Replacements in a nanobody against a PEGA domain-containing protein

The target is a PEGA domain-containing protein from Alcaligenaceae, possibly a single domain of it: MAVRVAVRPWGEVLINGRSRGVSPPLREISLAPGRYQVTVRNASAGDHSMTLTVAPDRPAVISHEFK

The starting binder is a nanobody, numbered sequentially like the target: DVQLVESGGGLVQAGGSLRLSCAASGFTFSNSDMYWGRQAPGKGREWVSGISDDGNITAYASSVKGRFTISRDNAKNTLYLQMNNLKPEDTALYYCVKIEFIGGDGGSILGFKEYWGQGTQVTVSS

A model of the two together, with the target as the first chain:
């Protein structure tokens, strides 16, 4: 399943504690259906965490805006 | 209409310094997050450093942290990259990148689009 990713102005995206890269430019992550702990990390603004559920035929987005 | 024109590249010996500039036009520069990317010969594009629209949030790839400083002058619509202690591994075409975030009503971010300049060549000799 392709999960869209968009973090403003940018952030490192960790899935179950493992870094998948920095968005931008990272714009999607392939994940099997299931539940995931997601952390979005910006070195200046800190961390933001969420639980993501990935399901067949259900669009999922990892997004966050650091202020 | 988006135009990004990079300059300031050149040939420099290892340990040297260069300052890159990016002149931006065709959009409201002060509302746009920006980053520098680079592409070494035969390699994919690499994110180097990013800066928020107001300049208060910056980040660096681990390979350049402590050596490179990103900055912006919103009054002059210009993005900068100060590169110190340059290494041969820094040899690349350096690009200025504008980020346009795509969102819906209510402030949700749904995606983003990138606009790239033509690049400026940096060559670091040993």
């Amino acid at each position: 399943m392709a999960v869209r990713v968009a973090v403003r102005p940018w952030g490192e995206v960790l899935i179950n504690g493992r870094s998948r890269g920095v968005s931008p430019p990272l714009r999607e992550i392939s994940l099997a259906p299931g539940r995931y702990q997601v952390t979005v990390r910006n070195a200046s603004a800190g961390d933001h965490s969420m639980t993501l559920t990935v399901a067949p035929d259900r669009p999922a987005v990892i997004s966050h805006e650091f202020k | 209409d988006v135009q990004l024109v990079e300059s300031g590249g050149g040939l420099v010996q290892a340990g040297g310094s260069l300052r890159l500039s990016c002149a931006a036009s065709g959009f409201t520069f002060s509302n746009s997050d920006m980053y520098w990317g680079r592409q070494a010969p035969g390699k994919g594009r690499e994110w180097v450093s990013g800066i928020s629209d107001d300049g208060n949030i910056t980040a660096y790839a681990s390979s350049v942290k402590g050596r490179f400083t990103i900055s912006r002058d919103n009054a002059k619509n210009t993005l900068y990259l100060q590169m110190n202690n340059l290494k041969p591994e820094d040899t690349a075409l350096y690009y200025c990148v504008k980020i346009e975030f795509i969102g819906g009503d209510g402030g949700s971010i749904l995606g983003f689009k990138e606009y790239w300049g033509q690049g400026t060549q940096v060559t670091v000799s040993s």

Nothing here is measured; structures and binding effects alike are computational predictions.

Q: In the starting design, binder L110 makes a backbone hydrogen bond to target R4. Binder F112 makes one to target R27 and lies against A6 and P24 through R27. Is L110P with F112I a gain-of-affinity pair?

A: No, predicted affinity falls sharply, and no reliable pose emerges. Proline may disrupt the backbone bonding and isoleucine may underfill the ring's place, but their effects are not separated.

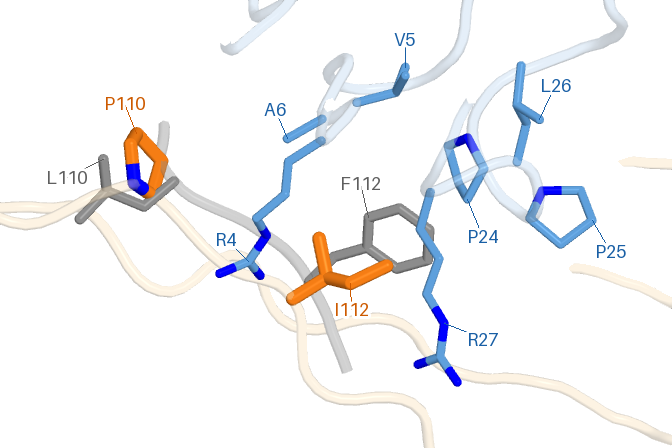
Binder L110P and F112I near target R4, A6 and P24 through R27, with old side chains gray, new ones orange and target residues blue. The close-ups each come from a single predicted structure, whose polar contacts are dashed; some don't hold up in repeat predictions, and the text doesn't count them.

Q: Binder Y35 grazes target P24 and P25, while binder F101 rests on target V7, R8, P9 and P24. Does Y35N with F101K weaken or strengthen binding?

A: It greatly weakens predicted binding and leaves the pose uncertain. Two polar side chains probably suit this proline-rich surface less well than two rings.

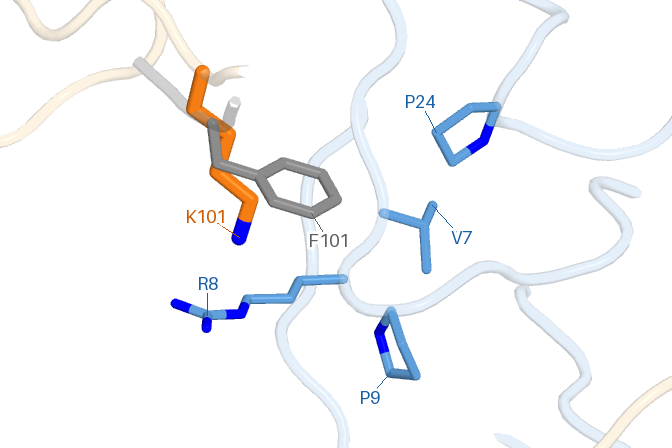
Binder F101K, overlaid on the earlier pose, near target V7, R8, P9 and P24.

Q: Binder I51 brushes target W10, and binder F101 covers target V7 through P9 and P24. How does I51Y with F101V change binding?

A: It erodes predicted binding. The new contacts are uncertain; valine may be too short for the patch, though the tyrosine could also contribute.

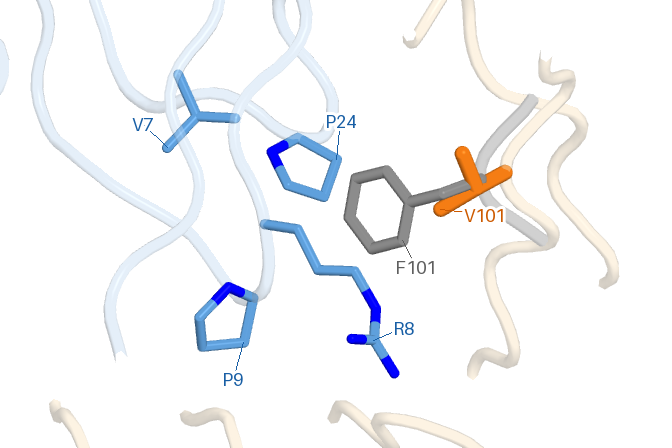
Binder F101V beside target V7, R8, P9 and P24.

Q: Binder A59 touches target W10, and binder F101 sits on the patch around target R8. True or false: A59S with F101L would favor binding.

A: False; it is predicted to disfavor binding, with no dependable pose. Leucine is still hydrophobic, so ring shape may matter, but the polar serine could share the blame.

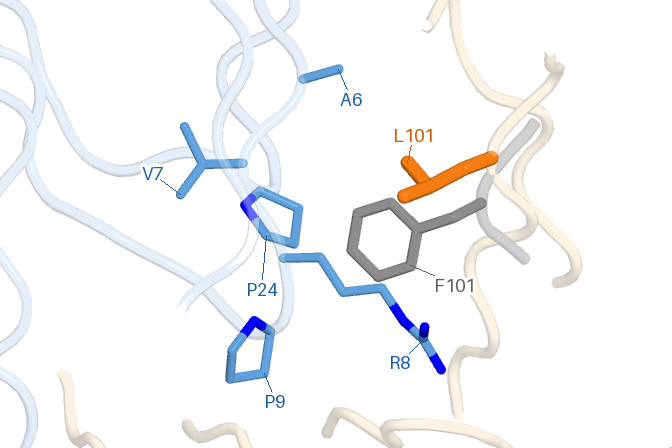
Binder F101L beside target A6 through P9 and P24.

Q: Binder F112 spans target A6 and P24 through R27. Does F112I alone sacrifice binding strength?

A: Yes, predicted strength drops, and the binder cannot be placed reliably. This isolates a cost at 112, where a flat ring likely fits better than a branched chain. The larger loss in the first step suggests that L110P adds harm there.

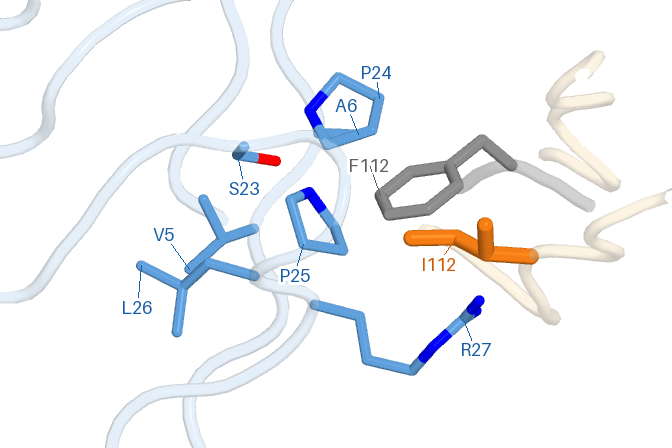
Binder F112I, overlaid on the earlier pose, near target A6 and S23 through R27.

Q: Binder A59 meets target W10, and binder I99 meets target P24. What's the binding verdict on A59T with I99F?

A: Indifferent: no real predicted change, so the starting design remains the incumbent, the best so far. T59 keeps target W10, and F99 reaches target P25 as well as P24. Losses elsewhere, including the salt bridge from binder D53 to target R8, may offset that extra contact.

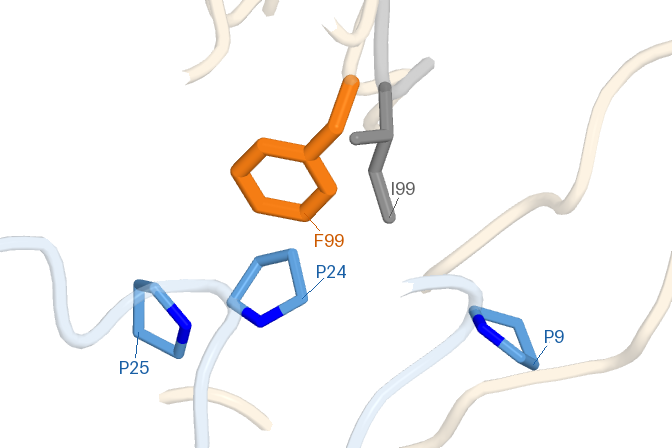
Binder I99F beside target P9, P24 and P25.

Q: Binder I99 leans on target P24. Is I99L a gain-of-affinity replacement?

A: No, computed affinity is about the same, and I99 stays. Leucine touches the same proline, suggesting that either hydrophobic shape serves.

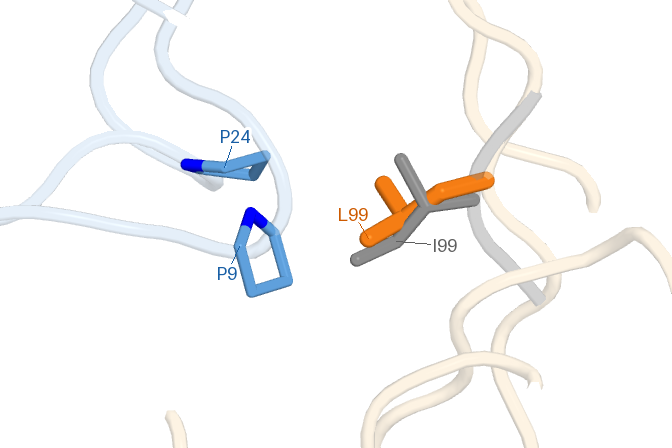
Binder I99L beside target P9 and P24.

Q: Binder A59 offers a methyl group to target W10. Does A59I weaken or strengthen binding?

A: It strengthens predicted binding and joins the incumbent. I59 reaches target P9 and S44 as well as W10, probably filling space that alanine leaves open. Binder W47 gains a hydrogen bond to the backbone of target P24, although binder D53 loses its salt bridge to target R8.

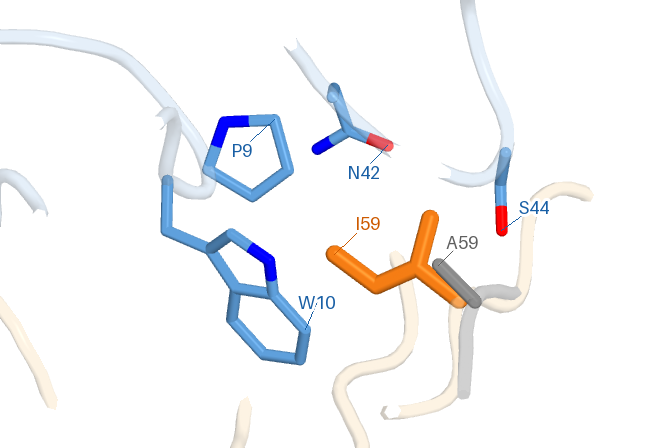
Binder A59I near target P9, W10, N42 and S44, with the old binder overlaid on the new pose.

Q: Binder F101 now contacts target V7, R8 and P9, and binder I109 contacts target A6. How does F101L with I109V change binding?

A: It severely erodes predicted binding, leaving no trustworthy pose. Trimming both side chains may loosen the fit along this stretch of the target.

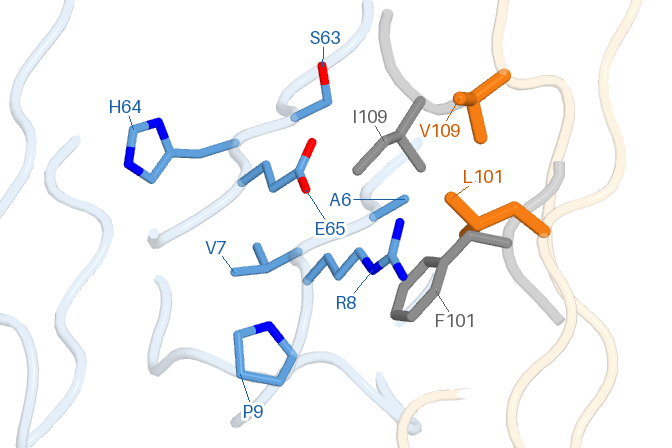
Binder F101L and I109V, overlaid on the earlier pose, near target A6 through P9 and S63 through E65.

Q: Binder Y35 lies against target P9 and W10 and hydrogen bonds to the P9 backbone. True or false: relative to the incumbent, Y35V would favor binding.

A: False; predicted binding is essentially unaffected, and Y35 stays. Valine makes no lasting target contact. Other contacts rearrange, and gains such as the restored salt bridge from binder D53 to target R8 may compensate.

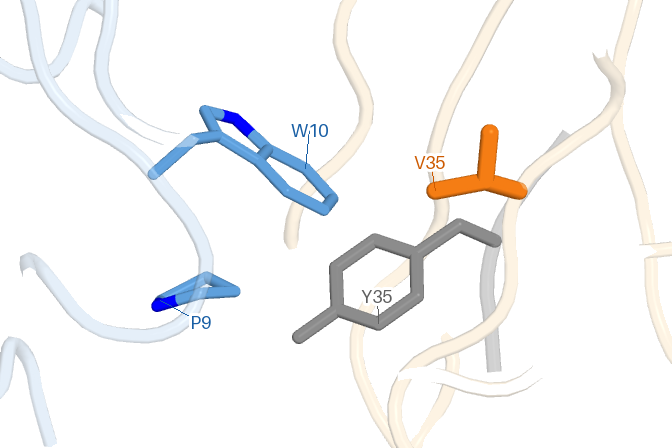
Binder Y35V near target P9 and W10.

Q: Binder S108 only skims target S63. Does S108Y sacrifice binding strength?

A: No, predicted strength is preserved, though the replacement is not kept. Tyrosine also just skims S63, so its bulk probably goes unused. Binder I109 regains a backbone hydrogen bond to that target serine without evident benefit.

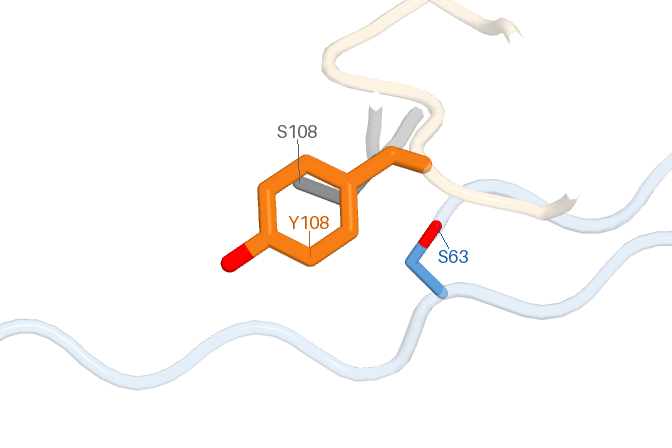
Binder S108Y near target S63.

Q: Binder L110 has a backbone hydrogen bond to target R4, and binder G111 lightly touches target A6. What's the binding verdict on L110Y with G111R?

A: Unfavorable: weaker predicted binding, with an unsettled pose. The loop may need glycine's small size or flexibility, but neither replacement is tried alone.

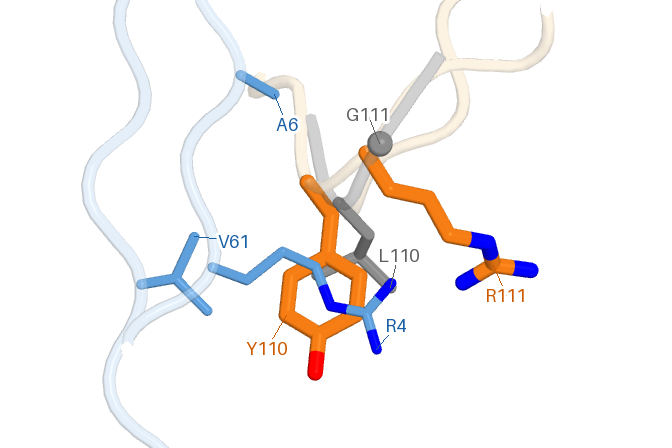
Binder L110Y and G111R near target R4, A6 and V61.

Q: Binder L110 bonds to target R4, while binder F112 covers target A6, P24, P25 and R27, with a backbone hydrogen bond to R27. Is L110Q with F112M a gain-of-affinity pair?

A: No, it reduces predicted affinity. Q110 keeps the backbone bond to target R4, but M112 loses target P25 and the hydrogen bond to R27. That makes the missing ring the likelier cause, though contacts also shift elsewhere.

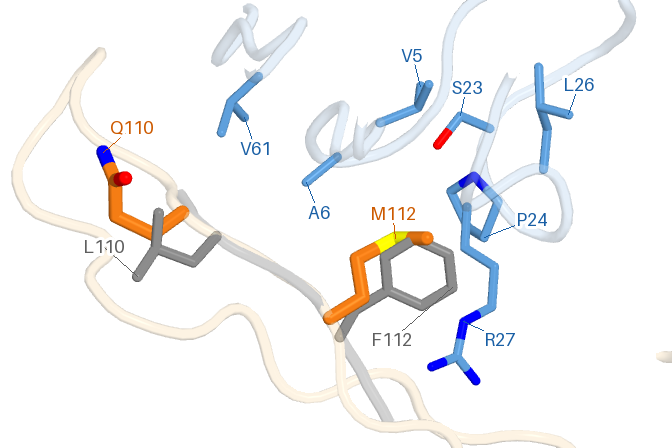
Binder L110Q and F112M near target A6, P24, R27 and V61.

Q: Binder I109 and F112 both touch target A6, and F112 extends to target P24, P25 and R27. Does I109E with F112Y weaken or strengthen binding?

A: It weakens modelled binding greatly, and no clear pose results. Burying a charge or an added hydroxyl against this largely nonpolar patch may be costly.

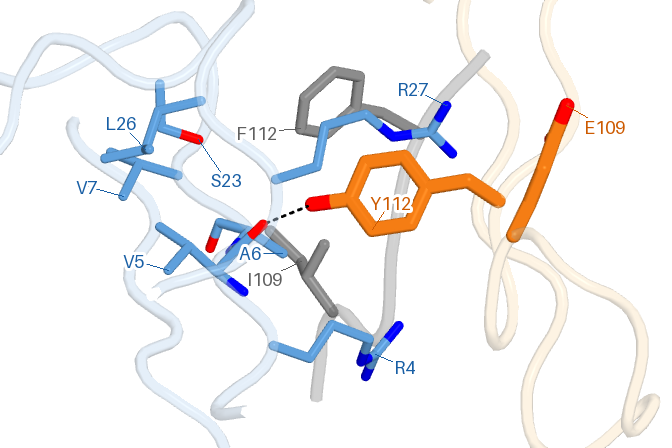
Binder I109E and F112Y near target R4 through V7, L26 and R27.

Q: Binder I57 touches only target K67, and binder L110 makes its backbone hydrogen bond to target R4. How does I57W with L110T change binding?

A: It boosts predicted binding greatly, and both replacements enter the incumbent. The pose shifts, and W57 spreads across target P9, W10, S44, A45, F66 and K67, while T110 keeps the bond to target R4. The broad indole ring is a plausible source of the gain, but this step does not isolate it.

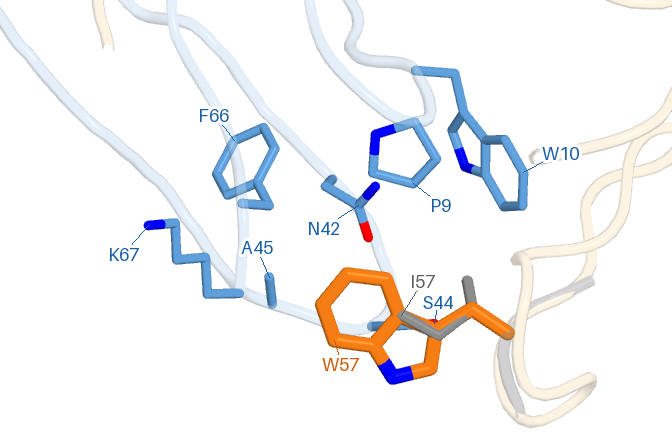
Binder I57W near target P9, W10, S44, A45, F66 and K67, with the old binder overlaid on the new pose.

Q: Binder Y35 touches target W10 and hydrogen bonds to the backbone of target P9. Binder F101 contacts target V7, R8 and P24. True or false: Y35F with F101W would favor binding.

A: True; predicted binding improves, and both are carried forward. F35 gives up the hydrogen bond but meets target W10 and P24, while W101 adds target P9 to the old ring's contacts. Fuller nonpolar packing from the pair may outweigh the bonds that binder N31 and D53 lose with target R8.

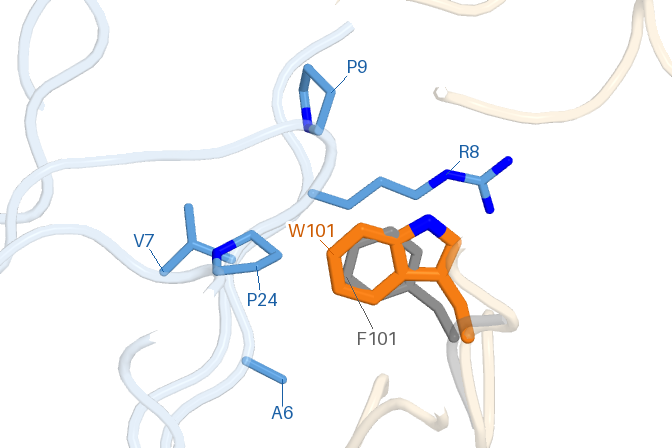
Binder F101W beside target A6 through P9 and P24.

Q: Binder K113 has no persistent contact with the target. Does K113I sacrifice binding strength?

A: No, predicted strength holds, and the incumbent stands. Isoleucine makes no persistent contact either, which likely explains the indifference.

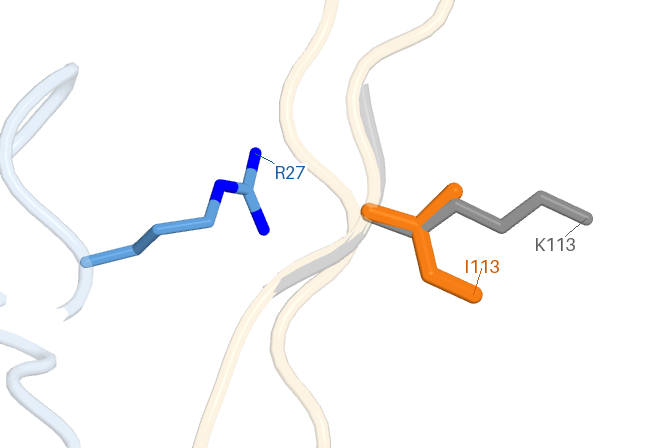
Binder K113I shown with target R27.

Q: Binder W101 covers target V7 through P9 and P24, and binder F112 covers target A6, P24, P25 and R27. What's the binding verdict on W101Y with F112E?

A: Unfavorable: much weaker predicted binding, without a reliable pose. Glutamate probably cannot replace a ring's packing, even near target R27, and the smaller ring at 101 may add to the loss.

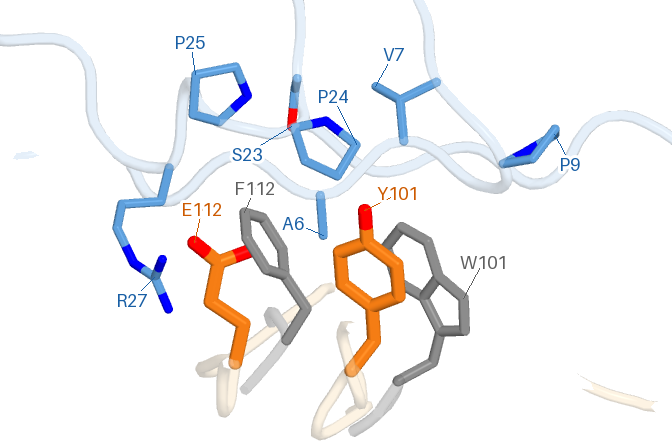
Binder W101Y and F112E, overlaid on the earlier pose, near target A6, V7, P9, P24, P25 and R27.

The best design overall carries Y35F, I57W, A59I, F101W and L110T, and is predicted to bind far better than the start: DVQLVESGGGLVQAGGSLRLSCAASGFTFSNSDMFWGRQAPGKGREWVSGISDDGNWTIYASSVKGRFTISRDNAKNTLYLQMNNLKPEDTALYYCVKIEWIGGDGGSITGFKEYWGQGTQVTVSS

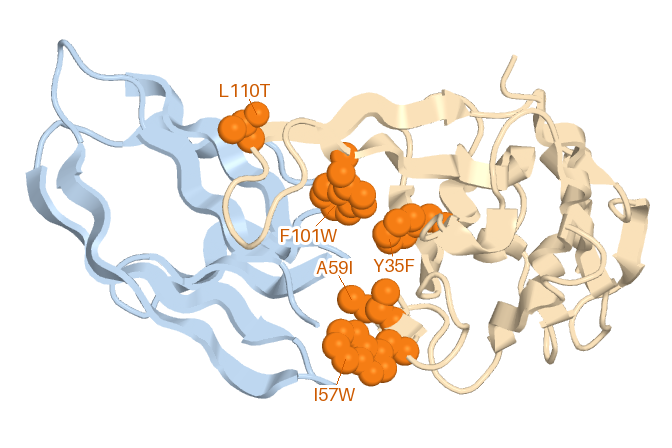
The final complex, with the target pale blue, the binder pale orange and side chains that differ from the start as orange spheres.

The predictions favor broad hydrophobic side chains around target P9, W10, P24 and P25. In the binder's CDR3, that means tryptophan or phenylalanine at 101 and phenylalanine at 112, with I109 retained against the target's A6 to R8 strand. In CDR2, they favor isoleucine at 59 and tryptophan at 57, both against target W10. Only the gain from I59 is isolated; W57 arrives with T110, and W101 with F35.

Binder position 110 supplies a backbone hydrogen bond that leucine, glutamine and threonine all maintain. In the final model, binder D33, D53 and E114 also form salt bridges with target R8, K67 and R27, respectively, though none is varied. Binder positions 35, 99, 108 and 113 tolerate some change. The predictions disfavor nonaromatic or charged side chains at 101 and 112 and, on evidence from paired replacements only, tyrosine at those two positions, a shorter or charged residue at 109, proline at 110 and arginine at 111.